The target was a histidine kinase from Komagataeibacter, possibly a single domain of it: MLSDNVNATPLPHHNRMIFMTSPARDSADTTDDRLRRHIHDIRGHLSPAMLRADSLALSRDERTRQAARDILAALDAATGELSAMRQLLAARKS

The starting antibody Fv, numbered sequentially along each chain, was: VH: EVQLQESGPGLVKPGGSLSLSCAASGFTFSNAIMSWVRQTPERGLEWVAYISDGGSVAYAPSTVKGRFTVSRDNAKNTLYLQMNSLTSEDTAVYYCAAYVFRGGSISFYWGQGTLVTVSS VL: DIQMTQSPASLSASVGDRVTITCRASENIRHRLAWYQQKPGKSPKLLVYNAIKSPEGVPSRFSGSGSGTDFSLTISSLQPEDFATYYCQHAYLSNPTFGSGTKLEIK

Every structure and outcome described here was predicted by computation, and none was measured in an experiment.

## Variant 1: VL S94K

VL Ser94, in CDR-L3, only grazed target Leu58. With S94K, the variant ranked about level with the starting design, which remained the parent sequence. The lysine lay against Leu58 and the pose shifted, but the added contact at this edge of the site apparently counted for little.

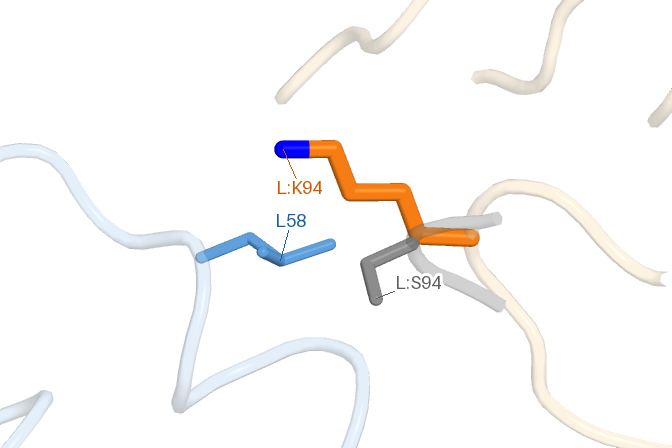
VL S94K beside target Leu58, with the old side chain in gray, the new one in orange and the target in blue. Dashes in these pictures mark polar contacts in a single prediction; the discussion ignores those that don't recur across predictions.

## Variant 2: VL R32V and S94V

VL Arg32, in CDR-L1, formed salt bridges with target Asp54 and Asp76, while VL Ser94 was at the fringe of Leu58. Together, R32V and S94V were expected to hurt binding badly and were dropped. No reliable complex could be modelled. Losing a positive charge between acidic residues was the likelier cause, though neither change was tested alone.

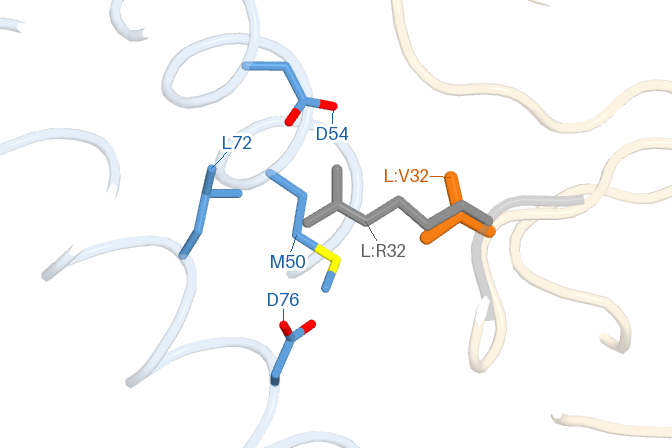
VL R32V, laid onto the parent's pose, with target Met50, Asp54, Leu72 and Asp76.

## Variant 3: VH S52T, VH I106Y and VL Y92R

VH Ile106, in CDR-H3, rested on target Pro48 and Leu51. VH Ser52 and VL Tyr92 made only glancing contact with target Ser55 and Asp54, respectively. With S52T, I106Y and Y92R, the modelled interaction got stronger, and this variant became the parent sequence.

Tyr106 extended its coverage to target Ser47, Thr52 settled against Ser55, and Arg92 stayed marginal. The pose shifted, giving VL Leu93 a backbone hydrogen bond to target Asp54 but costing VL Arg32 its salt bridge to Asp76. Fuller coverage of the helix plausibly helped, although the credit belonged to the changes as a set.

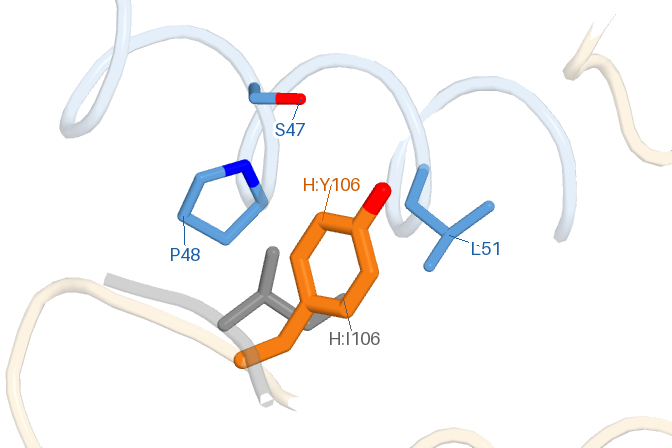
VH I106Y with target Ser47, Pro48 and Leu51.

## Variant 4: VH Y106I and VL I52L

Y106I reversed the change at VH Tyr106, which covered target Ser47, Pro48 and Leu51. I52L altered VL Ile52 in CDR-L2, which touched target His40, Arg43 and Arg86 and hydrogen-bonded to His40 through its backbone. The variant ranked lower and was set aside.

Ile106 no longer reached Ser47. Leu52 kept the backbone bond but packed only against Arg43. Either loss of surface contact could have outweighed the hydrogen bonds gained elsewhere.

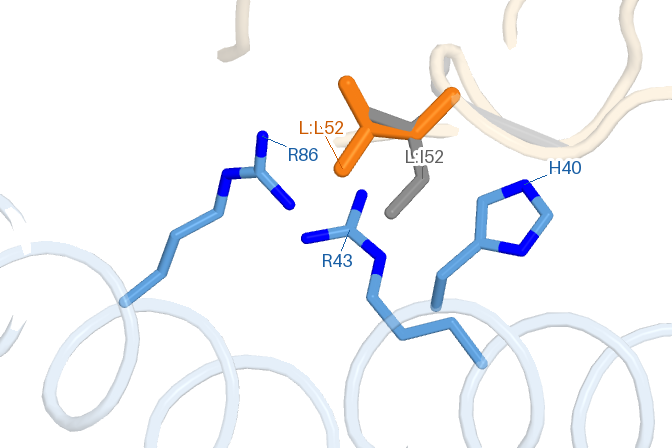
VL I52L with target His40, Arg43 and Arg86.

## Variant 5: VH F101M, VL R32K and VL Y49W

VH Phe101 lay across target Pro48, Leu51 and Arg52. VL Arg32 touched target Met50 and paired with Asp54, and the framework residue VL Tyr49 leaned on target Ser47. The combination of F101M, R32K and Y49W was computed to be highly unfavorable, so the parent sequence stayed.

The binder could not be placed with confidence. Each change kept the general character of its residue, so altered shape or reach may have been responsible, but no single culprit could be identified.

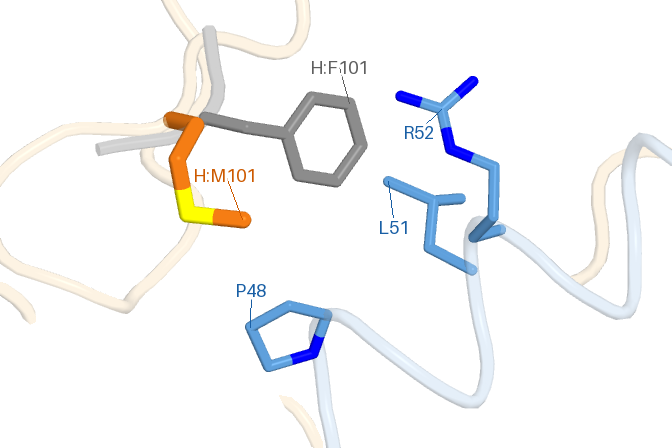
VH F101M with target Pro48, Leu51 and Arg52.

## Variant 6: VH S56N

VH Ser56, in CDR-H2, touched target Leu58 and hydrogen-bonded to its backbone. S56N left the predicted binding essentially unchanged and was not adopted. Asparagine kept the packing without the hydrogen bond, which suggested that this bond contributed little.

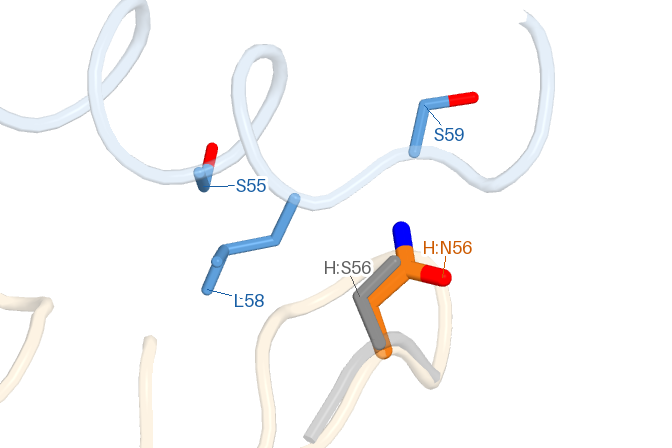
VH S56N with target Ser55, Leu58 and Ser59.

## Variant 7: VL R92K

VL Arg92 just brushed target Asp54. The R92K variant ranked alongside the parent sequence, so arginine stayed. Lysine was equally distant from the target, and with neither forming a salt bridge, the choice of cation seemed unimportant.

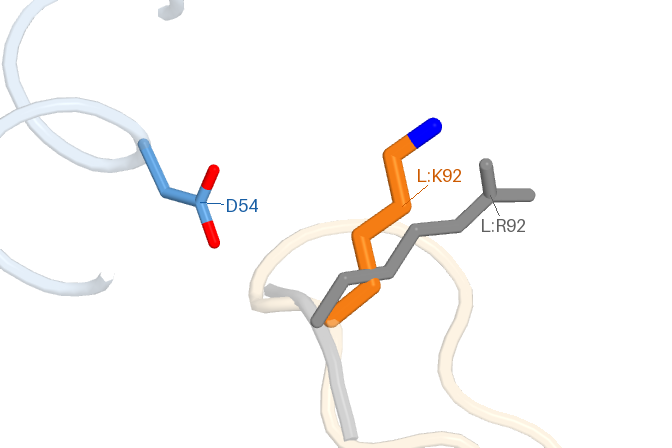
VL R92K near target Asp54.

## Variant 8: VH N31E, VH Y50T and VL L93W

The backbone of VH Asn31 hydrogen-bonded to target Arg52, and VH Tyr50 met target Leu58. VL Leu93 nestled among target Leu51, Asp54 and Ser55, with a backbone bond to Asp54. After N31E, Y50T and L93W, the modelled interaction got much weaker, and all three were discarded.

No trustworthy pose emerged. Tryptophan may have crowded the space that leucine filled, and threonine may have left Leu58 uncovered, but these effects could not be separated from each other or from N31E.

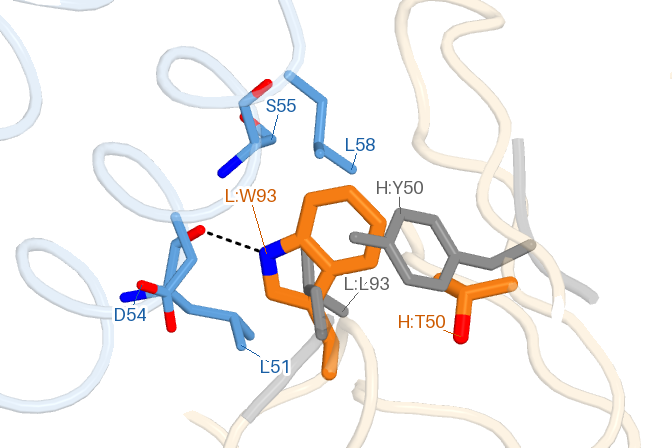
VL L93W and VH Y50T with target Leu51, Asp54, Ser55 and Leu58.

## Variant 9: VL L93R

Here VL Leu93 was changed alone, in its seat against target Leu51, Asp54 and Ser55. L93R ranked far lower than the parent sequence and was rejected.

The prediction gave no dependable complex. Although the nearby Asp54 might seem to invite an arginine, the position probably needed a compact nonpolar group against Leu51. That reading also fitted the variant containing tryptophan.

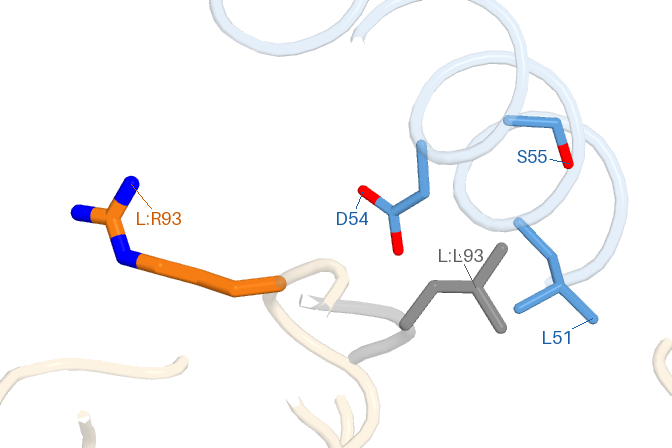
VL L93R, laid onto the parent's pose, with target Leu51, Asp54 and Ser55.

## Variant 10: VH I33N, VH S56Y and VL K53H

VH Ile33 sat lightly against target Leu51, Arg52 and Ser55, and VH Ser56 bonded to the backbone of Leu58. VL Lys53 ran along target His40 and Gly44 and formed a salt bridge with Asp41. I33N, S56Y and K53H together were expected to hurt greatly and were not kept.

With no credible pose to inspect, the cause stayed open. A polar group beside Leu51, extra bulk beside Leu58 or a poorly fitting histidine could each have contributed.

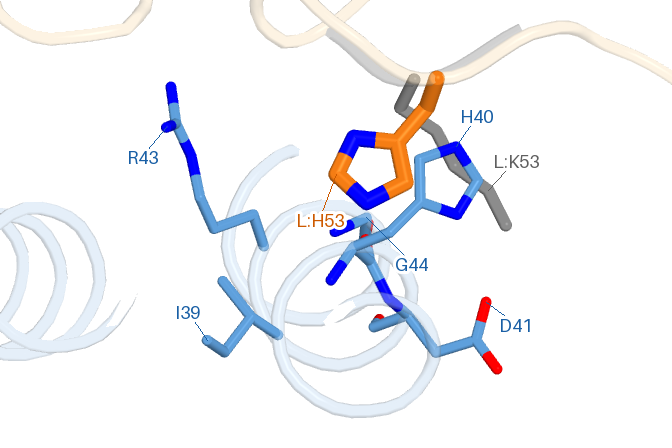
VL K53H, laid onto the parent's pose, with target Ile39, His40, Asp41, Arg43 and Gly44.

## Variant 11: VL I52N

VL Ile52 lay against target His40, Arg43 and Arg86, with its backbone bonded to His40. By itself, I52N was computed to be strongly unfavorable, and isoleucine was retained.

The model found no convincing placement. Asparagine could in principle make the same backbone bond, so the loss pointed to the side chain. Histidine rings and arginine stems offer surfaces for nonpolar packing, which isoleucine probably exploited.

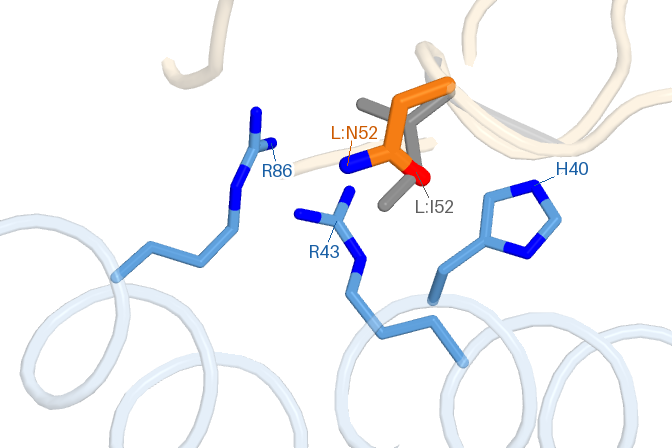
VL I52N, laid onto the parent's pose, with target His40, Arg43 and Arg86.

## Variant 12: VL K53L

K53L replaced VL Lys53, the residue that touched target His40 and Gly44 and paired with Asp41. This change was expected to help, and the variant became the new parent sequence.

Leucine gave up the salt bridge but packed against Arg43 as well as His40 and Gly44. Elsewhere, VH Tyr106 gained a hydrogen bond to target Ser47, while VH Gly104 and VL Asn50 each lost one. Glycine leaves an open patch on a helix, and covering it with a branched nonpolar side chain was probably worth more than an exposed charge pair.

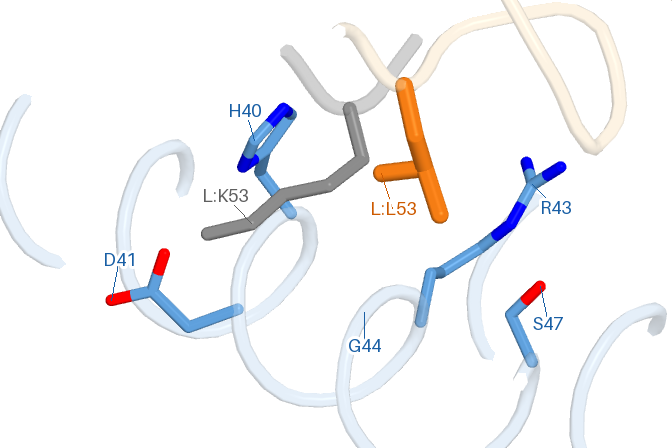
VL K53L with target His40, Asp41, Arg43, Gly44 and Ser47.

## Variant 13: VH N31S, VH G55D and VL L53P

VH Asn31 hydrogen-bonded to target Arg52 through both backbone and side chain, VH Gly55 had no stable contact, and VL Leu53 covered target His40, Arg43 and Gly44. The modelled interaction got weaker with N31S, G55D and L53P, leaving the parent sequence in place.

Ser31 kept only the backbone bond, Asp55 stayed off the target, and Pro53 scarcely reached His40. Uncovering the Gly44 patch was a plausible cause, though the other changes may have shared the blame.

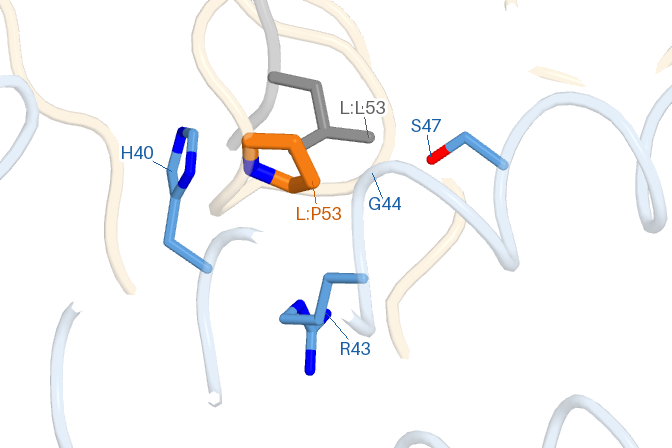
VL L53P with target His40, Arg43, Gly44 and Ser47.

## Variant 14: VL R30K and P96T

VL Arg30 lay against target Asp76 and formed a salt bridge with it, whereas VL Pro96 had no lasting target contact. The variant carrying R30K and P96T ranked higher and took over as the parent sequence.

Lys30 preserved the same interactions, Thr96 remained out of contact, and VH Tyr106 lost its hydrogen bond to target Ser47. The contacts did not explain the gain. Replacing proline might have relaxed CDR-L3, but neither change was isolated.

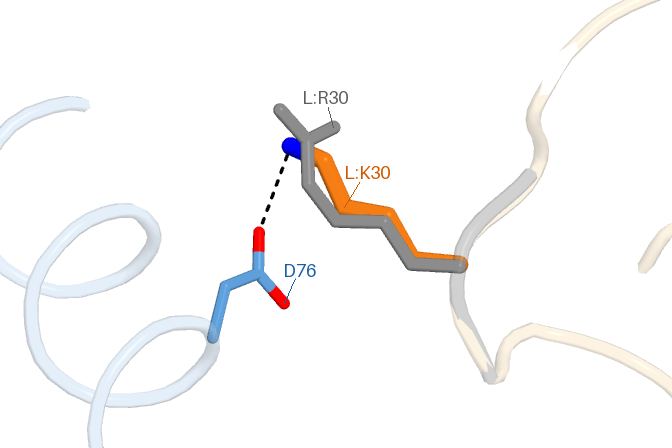
VL R30K with target Asp76.

## Variant 15: VH I33H

VH Ile33, in CDR-H1, rested against target Leu51. With I33H, the modelled interaction got far weaker, and the change was abandoned.

Histidine touched both Leu51 and Ser55, and some contacts formed elsewhere. However, VH Ala58, Phe101 and Tyr106 lost their packing with target Leu58, Arg52 and Ser47, respectively. A polar ring probably suited Leu51 poorly and unsettled its neighbors, consistent with the earlier variant that put asparagine here.

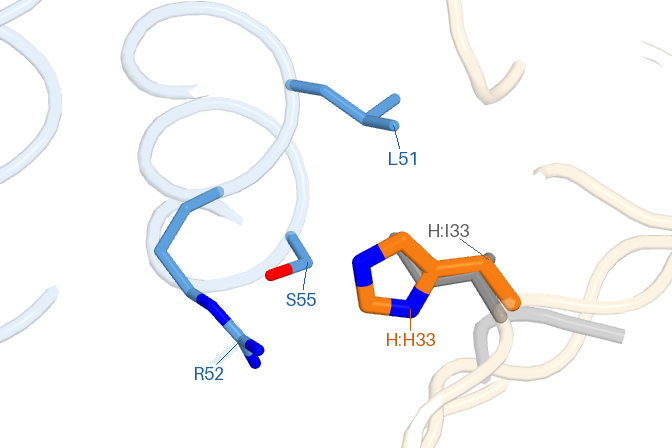
VH I33H with target Leu51, Arg52 and Ser55.

## Variant 16: VH F101V, VL H31L and VL N50P

VH Phe101 spanned target Pro48, Leu51 and Arg52. VL His31 touched target Arg43 and Thr79 and hydrogen-bonded to Ser83, while VL Asn50 met Ser47 and bonded to Arg43 through its backbone. F101V, H31L and N50P were jointly computed to be very unfavorable and were not carried forward.

Val101 kept the same partners, but Leu31 held only Thr79 and Pro50 only Ser47. The pose shifted, taking VH Tyr99 off target Leu51 and VL Leu53 off Gly44. The lost VL hydrogen bonds offered one explanation, since leucine has no polar side chain and proline has no backbone NH to donate.

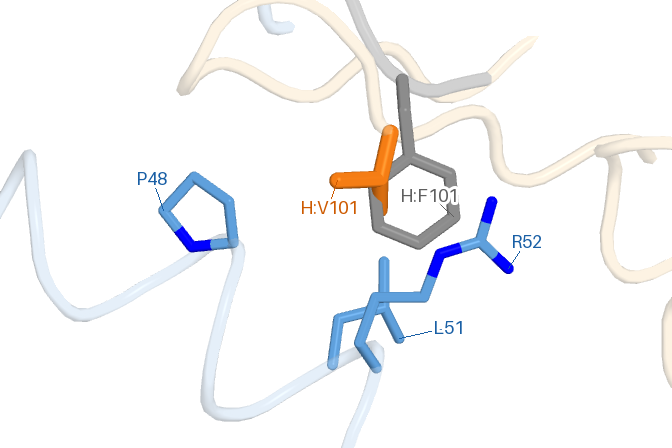
VH F101V, with the parent laid onto the new pose, beside target Pro48, Leu51 and Arg52.

## Variant 17: VH F101E

F101E acted alone on VH Phe101 and its contacts with target Pro48, Leu51 and Arg52. The change was expected to make little difference, and phenylalanine stayed.

Glutamate traded the packing for a salt bridge with Arg52, and the two apparently balanced. An aromatic ring was therefore not essential here, which hinted that the accompanying changes mattered in the methionine and valine variants.

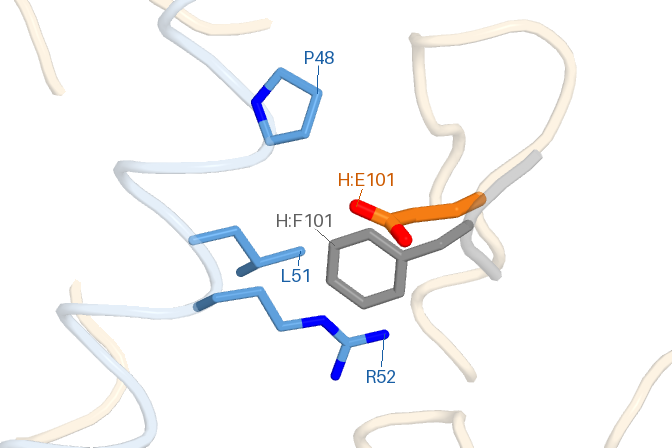
VH F101E with target Pro48, Leu51 and Arg52.

## The final design and what the target favored

Variant 14 was the best overall, ranking far above the starting design with a confidently modelled interface. It carried VH S52T and I106Y, and VL R30K, K53L, Y92R and P96T.

Its sequence was: VH: EVQLQESGPGLVKPGGSLSLSCAASGFTFSNAIMSWVRQTPERGLEWVAYITDGGSVAYAPSTVKGRFTVSRDNAKNTLYLQMNSLTSEDTAVYYCAAYVFRGGSYSFYWGQGTLVTVSS VL: DIQMTQSPASLSASVGDRVTITCRASENIKHRLAWYQQKPGKSPKLLVYNAILSPEGVPSRFSGSGSGTDFSLTISSLQPEDFATYYCQHARLSNTTFGSGTKLEIK

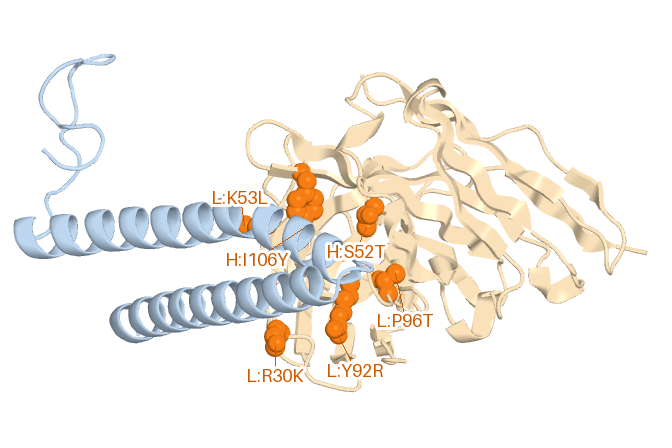
The whole final complex, with the target in pale blue, the binder in pale orange and the side chains that differ from the start as orange spheres.

The predictions favored nonpolar coverage of the target's helical face from His40 to Leu58. Target Leu51 was the center, surrounded by VH Ile33, Tyr99, Phe101 and Tyr106 and VL Leu93. Medium-sized aliphatic side chains did best at VH 33 and VL 93, and tyrosine at VH 106 featured in the higher-ranking designs. Around target His40, Arg43 and Gly44, the preference was for branched nonpolar residues at VL 52 and 53, even at the cost of a salt bridge.

Polar partners bordered this core in the favored design. VL Lys30 and Arg32 supplied positive charge to target Asp76, VH Asp53 paired with target Arg52, and VL His31 and Asn50 hydrogen-bonded to target Ser83 and Arg43, although their individual worth was not established. There was some latitude at VH 56 (asparagine), VH 101 (glutamate), and VL 92 and 94 (lysine).

The predictions argued most clearly against polar or charged replacements at VH 33, VL 52 and VL 93. More tentatively, because these came only in combination, they disfavored replacing VL Arg32 and putting proline at VL 50 or 53.